The target is UPF0235 protein ENS08_13500, from Chloroflexota.

Target sequence: MAKKEHRFVGGEGGAALAVRITPRARANEIVEVMDNGVVRIRLTASEKGDLNRALIEFLADVLGAPVDRLDIVAGETGREKLVSILDVDAAVVQQRLLNRMSG

Starting nanobody, numbered sequentially along the chain: EVQLVESGGGLVQAGGSLRLFCAASGFTVSDYLMAWLRQAPGKRREWVALIFTNGSTSYADSVKDRFTISRDNAKNTVSLQMNSLKPEDTAIYFCARLGNFEISLWGQGTQVTVSS

A model of the two together, with the target as the first chain:
């Protein structure tokens, strides 16, 4: 069976989202978008379990995108990760993240 | 003017080593997430290594323990040490700066060819 390759879409009709995760939080939240574009995220999931799935599901919900458009392309075993998002403009990502943060 | 220029590519036998360099001008590399990507003929561009602003690193599974990304803030460069090279590492390697939820800058790439 052929090895699955992660798609990285830099500049080809998608977005790349650098995230820093705090696991075992009380709720899933977008905490802030830092000046360099890193997004601080709290997740209820633990590092040992389904942290990656929880991240993808949360981001898919925030962005209004199907989960199969999102892929973790770096940092699969750590709290700092790079997520590829197909078929979305970076400006839409920014708007959705900021809207989820503000009241 | 902002620019990334890659160098250090070449032809090497399987099992050999190469070190790639990425020189940045017009911005400070330590302020951004910096990455190496690669594209083999007929394949999609894929992630290789990332260095975060705090200095932590991440690697694709296919290169973990063989490749090391590093940053030299005094020279404003990012490098990729590639050890134990395999024919499947043959690709054009690109340095990239990430920002604003996308790759905001690329170099032109440097060819790495690993012969069996």
């Amino acid at each position: 069976m052929a090895k699955k390759e992660h798609r990285f879409v830099g500049g080809e009709g998608g977005a790349a989202l650098a995230v820093r995760i705090t696991p075992r939080a009380r709720a899933n939240e977008i905490v802030e978008v830092m000046d360099n574009g890193v997004v601080r995220i709290r997740l209820t999931a633990s590092e040992k379990g389904d942290l990656n799935r929880a991240l993808i599901e949360f981001l898919a919900d925030v962005l209004g995108a199907p989960v199969d458009r999102l892929d973790i392309v770096a940092g699969e075993t750590g709290r700092e990760k790079l997520v590829s998002i197909l078929d979305v403009d970076a400006a839409v990502v920014q708007q959705r993240l900021l809207n989820r943060m503000s009241g | 003017e902002v620019q990334l220029v890659e160098s250090g590519g070449g032809l090497v036998q399987a099992g050999g080593s190469l070190r790639l360099f990425c020189a940045a001008s017009g911005f400070t590399v330590s302020d951004y997430l910096m990455a190496w990507l690669r594209q083999a003929p007929g394949k999609r561009r894929e992630w290789v290594a990332l260095i975060f602003t705090n200095g932590s690193t991440s690697y694709a599974d296919s290169v973990k323990d063989r490749f090391t990304i590093s940053r030299d803030n005094a020279k404003n460069t990012v490098s990729l040490q590639m050890n134990s090279l395999k024919p499947e590492d043959t690709a054009i390697y690109f340095c990239a700066r990430l920002g604003n939820f996308e790759i905001s800058l690329w170099g032109q790439g440097t060819q790495v060819t690993v012969s069996s």

All structures and outcomes here are computed rather than measured, and real binding may differ.

What should we expect from Thr53Val, at a binder CDR2 residue that only grazes the target's Asn36? Binding is likely impaired relative to the starting design, our baseline. The variant has no reliable pose. Valine trades a hydroxyl for a methyl, but so faint a contact does not explain the loss.

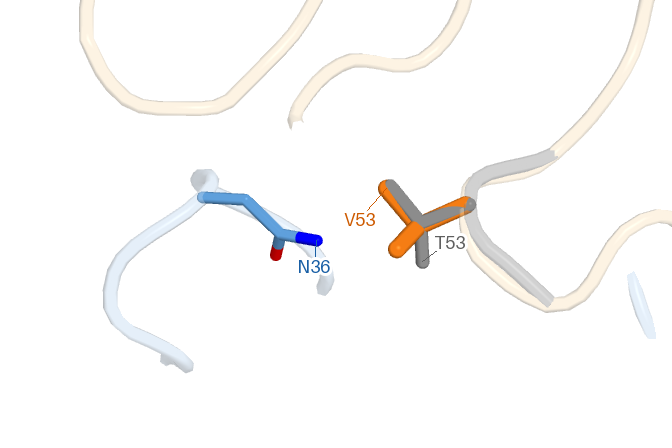
Thr53Val overlaid on the baseline pose near target Asn36, with the old side chain gray, the new one orange and the target's residues blue. Throughout, dashed lines are the polar contacts of just the one model drawn; only those that persist from model to model count as bonds in the text.

And Ile103Pro, in CDR3, where isoleucine rests against the target's Phe8? It impairs predicted binding, and the nanobody cannot be placed with confidence. Proline may cover the aromatic ring poorly, and it also constrains the loop's backbone.

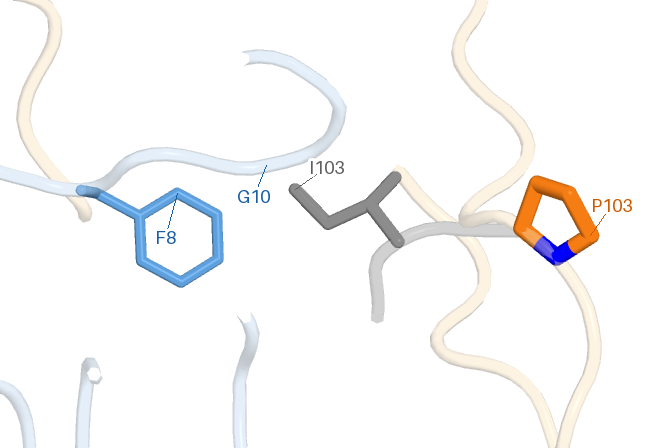
Ile103Pro overlaid on the baseline pose, with target Phe8 and Gly10.

Does Asp31Gln + Ser58Gly tighten or loosen the complex, given that Asp31 brushes target Asn36 and Ser58 hydrogen-bonds to the backbone of target Gly75? It loosens the modelled complex, leaving no dependable pose. Glycine removes a hydroxyl and adds flexibility, but either swap could be responsible.

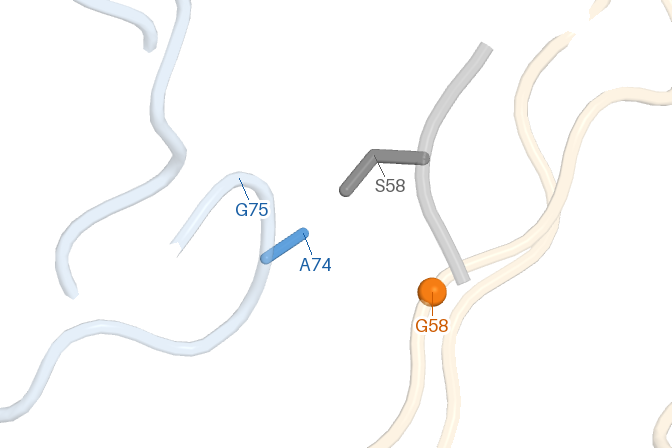
Ser58Gly, with target Ala74 and Gly75.

Does Ser58Tyr gain or lose affinity by replacing that same serine, the partner of target Gly75? Neither: predicted affinity is about the same, and the baseline stays. The pose shifts, and tyrosine lightly touches target Ala74, Gly75, Glu76 and Glu80. Perhaps these glancing contacts offset the missing hydrogen bond.

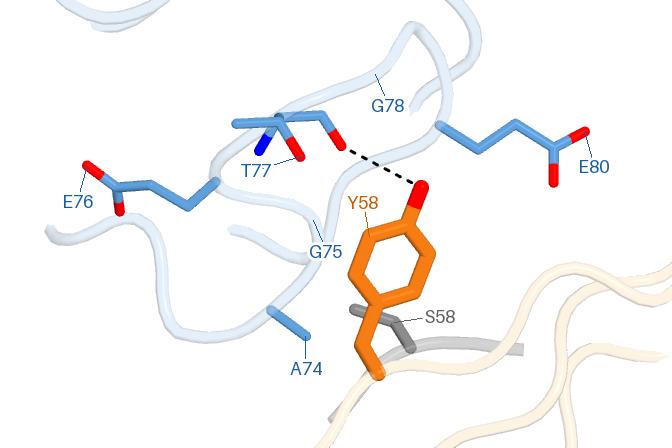
Ser58Tyr, with target Ala74, Gly75, Glu76, Thr77, Gly78 and Glu80.

What is the expected outcome of Phe52Pro, where the CDR2 ring lies against target Glu80 and Lys81? Binding is likely impaired, and no clear pose emerges. A flat ring can cover the hydrocarbon stretches of those charged side chains, which proline is probably too short to reach.

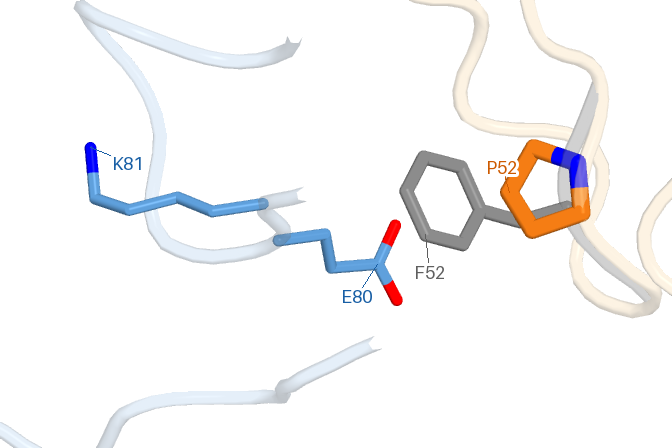
Phe52Pro overlaid on the baseline pose, with target Glu80 and Lys81.

How about Ser56Thr + Gly99Met, when Ser56 hydrogen-bonds to target Glu80 and Gly99 skims target Asn36? The pair impairs predicted binding and leaves the placement uncertain. An added methyl could disturb the hydrogen bond, or methionine could crowd CDR3; this variant cannot separate the two.

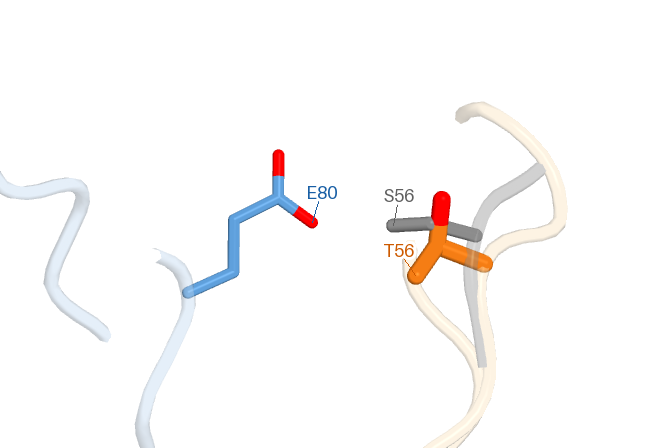
Ser56Thr, with target Glu80.

Does Phe101Tyr tighten or loosen the complex? This CDR3 phenylalanine makes a backbone-to-backbone hydrogen bond with target Ala16 and nestles among target Leu17, Val33, Val39, Ala90, Val93, Gln94 and Leu97. The swap loosens the modelled complex, and no trustworthy pose remains. Tyrosine adds only a hydroxyl, but burying that group in a largely nonpolar pocket probably strips it of water without supplying a good partner.

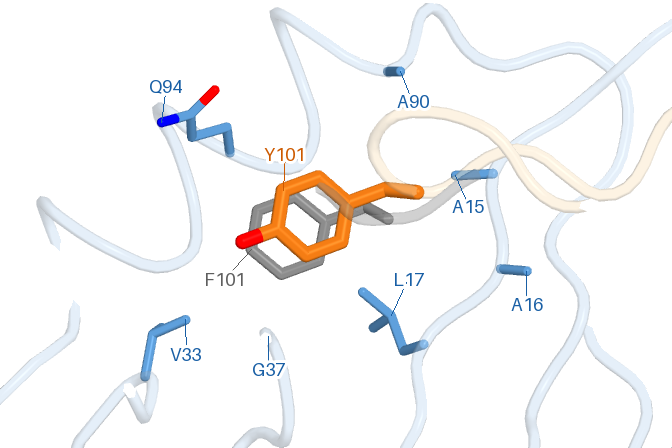
Phe101Tyr, with target Ala15, Ala16, Leu17, Val33, Gly37, Ala90 and Gln94.

Is affinity gained or lost with Ile103Ser, which replaces the isoleucine lying on target Phe8? It is predicted to be lost, with no settled pose. Small, polar serine presumably offers the ring too little hydrophobic surface.

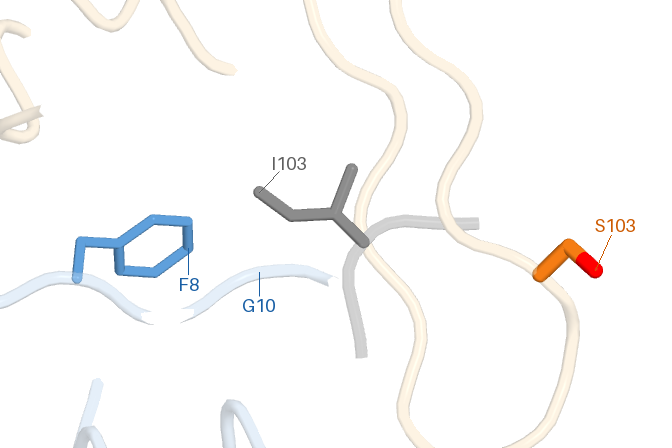
Ile103Ser overlaid on the baseline pose, with target Phe8 and Gly10.

What, then, should we expect from Ile103Gln, a longer side chain at that same contact with target Phe8? Binding is likely impaired, and the pose is again uncertain. Taken with serine, this suggests that reach cannot substitute for nonpolar character.

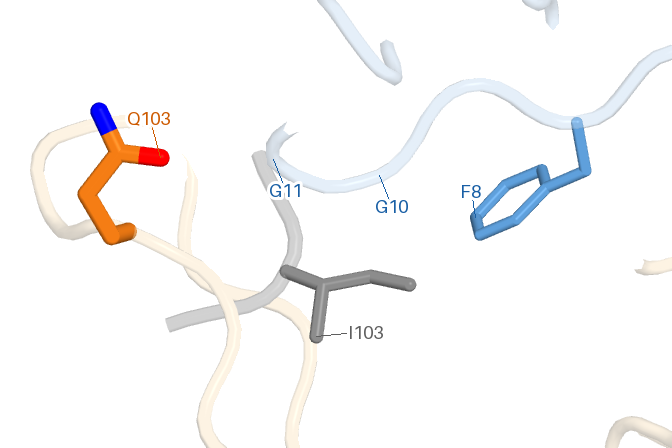
Ile103Gln overlaid on the baseline pose, with target Phe8, Gly10 and Gly11.

And Leu33Ile + Phe101Glu, where CDR1's Leu33 leans on target Ala18 and Phe101 fills the target's nonpolar pocket? The pair impairs predicted binding, with no credible placement. Burying a charge there would probably be costly, although the swap at 33 may also contribute.

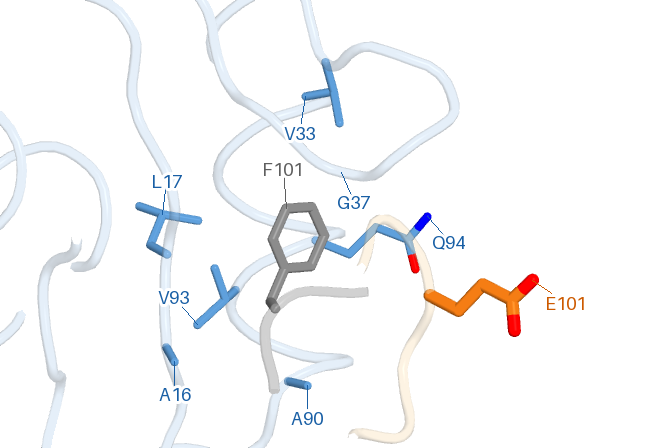
Phe101Glu overlaid on the baseline pose, with target Ala16, Leu17, Val33, Gly37, Ala90, Val93 and Gln94.

Is the complex tighter or looser with Leu50Phe + Phe101Tyr, which changes a leucine just reaching target Leu82 along with the pocket's occupant? It is looser in the model, and its geometry is unresolved. Phe101Tyr is already unfavorable alone, so we learn only that a larger residue at 50 does not rescue it.

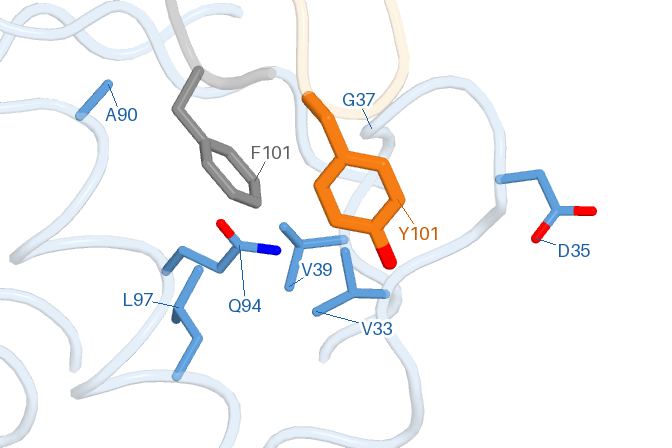
Phe101Tyr overlaid on the baseline pose, with target Val33, Asp35, Gly37, Val39, Ala90, Gln94 and Leu97.

Does Asn100Met + Glu102Ser gain or lose affinity, given that Asn100 grazes target Ala90 and Glu102 rests against it? It loses predicted affinity and has no reliable pose. Both swaps flank the binder's Phe101, so either might disturb how the loop presents that ring.

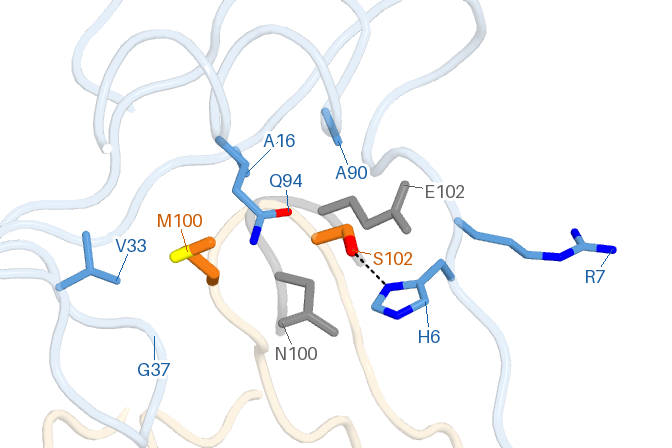
Asn100Met + Glu102Ser, with target His6, Arg7, Ala16, Val33, Gly37, Ala90 and Gln94.

What should we expect from Asn54Ser, where the CDR2 asparagine hydrogen-bonds to target Glu80? Binding is predicted to improve, and this variant becomes the baseline. Serine keeps the bond while the pose shifts. A shorter donor may let the loop sit more comfortably against the carboxylate.

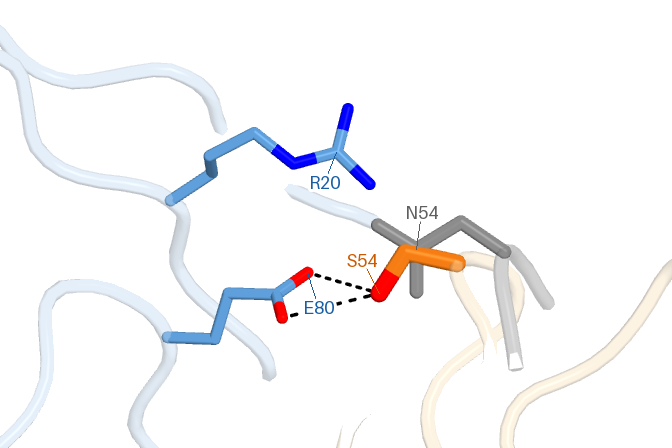
Asn54Ser, with target Arg20 and Glu80.

How about Asp31Pro + Phe52Tyr, now that Asp31's backbone hydrogen-bonds to target Asn36 and Phe52 still covers target Glu80 and Lys81? The pair greatly impairs predicted binding, and no convincing pose is found. Proline could distort the CDR1 backbone, or tyrosine's hydroxyl could fit poorly; neither is tested alone here.

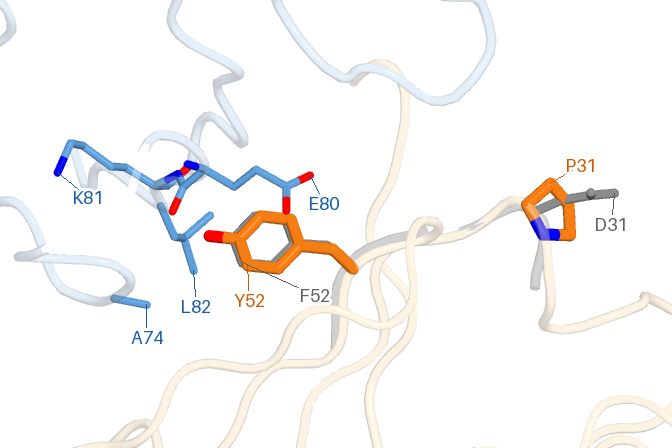
Asp31Pro + Phe52Tyr overlaid on the baseline pose, with target Ala74, Glu80, Lys81 and Leu82.

Does Glu102Arg, reversing the charge that rests against target Ala90, tighten or loosen the complex? It tightens the modelled complex and is carried forward. In a shifted pose, arginine only brushes target Gly11 and Ala16. The binder's Leu50 gains packing against target Ala74, while its Phe101 loses that against target Val39. Arginine forms no salt bridge, so the benefit may come from repositioning, though the contacts leave this open.

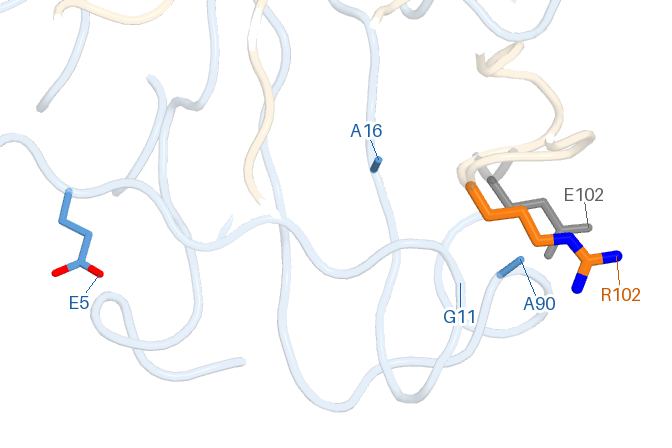
Glu102Arg, with target Glu5, Gly11, Ala16 and Ala90.

Is affinity gained or lost with Phe52Trp, which enlarges the ring lying on target Glu80 and Lys81? It is predicted to be lost. Tryptophan keeps both contacts and adds target Ala74, Phe101 regains target Val39, and Arg102 makes a backbone-to-backbone hydrogen bond with target Ala16. However, Ser58 loses its bond to target Gly75. That bond seemed dispensable in Ser58Tyr, so the contacts do not fully explain the result; the bulkier ring may simply fit less well.

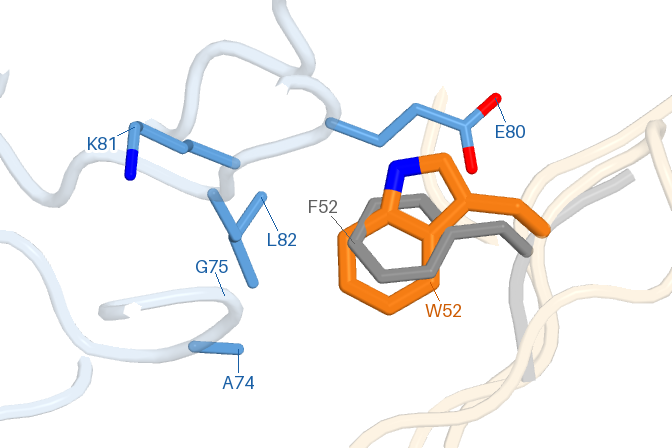
Phe52Trp, with target Ala74, Gly75, Glu80, Lys81 and Leu82.

What is expected of Phe52Tyr + Arg102Glu, which changes that same ring and the arginine skimming target Gly11 and Ala16? Binding is likely much impaired, with no dependable pose. Restoring glutamate undoes the earlier gain, but the size of the drop suggests that tyrosine at 52 is also unwelcome.

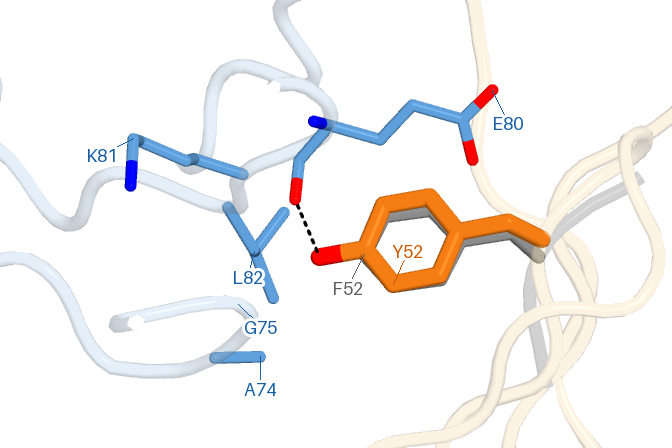
Phe52Tyr, with target Ala74, Gly75, Glu80, Lys81 and Leu82.

And Leu33Val, where leucine now makes only light contact with target Ala18 and Leu82? It improves predicted binding and joins the baseline. Valine itself just reaches target Ala18. Elsewhere, Tyr32 settles against target Asn36, Thr53 hydrogen-bonds to target Arg20, and Leu98 meets target Phe8. Trimming one side chain may let other parts of the binder approach.

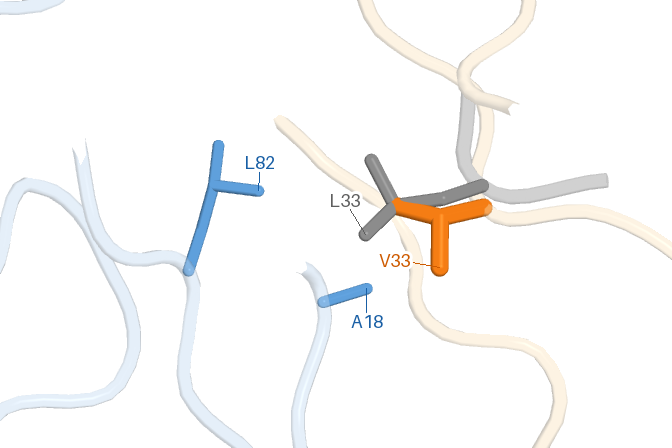
Leu33Val, with target Ala18 and Leu82.

Does Asn100Asp + Ile103Val tighten or loosen the complex, with Asn100 grazing target Gly37 and Ala90, and Ile103 lying on target Phe8? It tightens the modelled complex, and both swaps are kept. Each new residue retains its predecessor's contacts. The binder's framework residues Arg45 and Trp106 now pack against target Phe8, while its Leu98 ceases to. Valine preserves the branched hydrocarbon that proline, serine and glutamine lack, and its smaller size may admit those neighbors, but Asp100 could equally contribute.

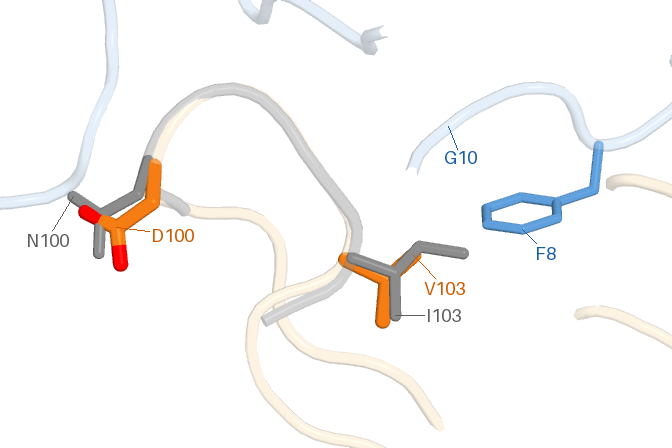
Asn100Asp + Ile103Val, with target Phe8 and Gly10.

The best design overall carries Leu33Val + Asn54Ser + Asn100Asp + Glu102Arg + Ile103Val. It is predicted to bind far better than the start, and its interface is modelled with confidence.

Final sequence: EVQLVESGGGLVQAGGSLRLFCAASGFTVSDYVMAWLRQAPGKRREWVALIFTSGSTSYADSVKDRFTISRDNAKNTVSLQMNSLKPEDTAIYFCARLGDFRVSLWGQGTQVTVSS

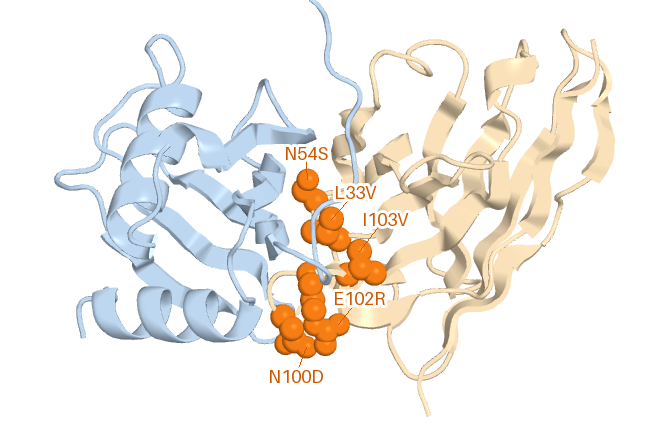
The whole final complex, with the target pale blue, the binder pale orange and the side chains that differ from the start as orange spheres.

So what does this target want from a binder? The predictions favor phenylalanine at 101, seated in the pocket lined by target Leu17, Val33, Val39, Ala90, Val93, Gln94 and Leu97, with the backbones of binder residues 101 and 102 bonded to target Ala16. They also favor phenylalanine at 52, against target Ala74, Glu80 and Lys81. Around it belong small hydrogen-bond donors: serines at 54 and 56 for target Glu80, and at 58 for target Gly75, although tyrosine is tolerated at 58.

Target Phe8 appears to prefer a branched hydrophobic residue at 103, supported by the binder's Leu37, Arg45, Trp47 and Trp106, framework positions that no variant changes. At the margins, the predictions favor valine over leucine at 33 and arginine over glutamate at 102, and they support aspartate at 100 in company with valine at 103.

They argue against a hydroxyl or charge at 101, proline or polar side chains at 103, valine at 53, and proline, tryptophan or probably tyrosine at 52. The modelled gains come from keeping both phenylalanines and adjusting the residues around them, often toward a smaller side chain of similar chemistry.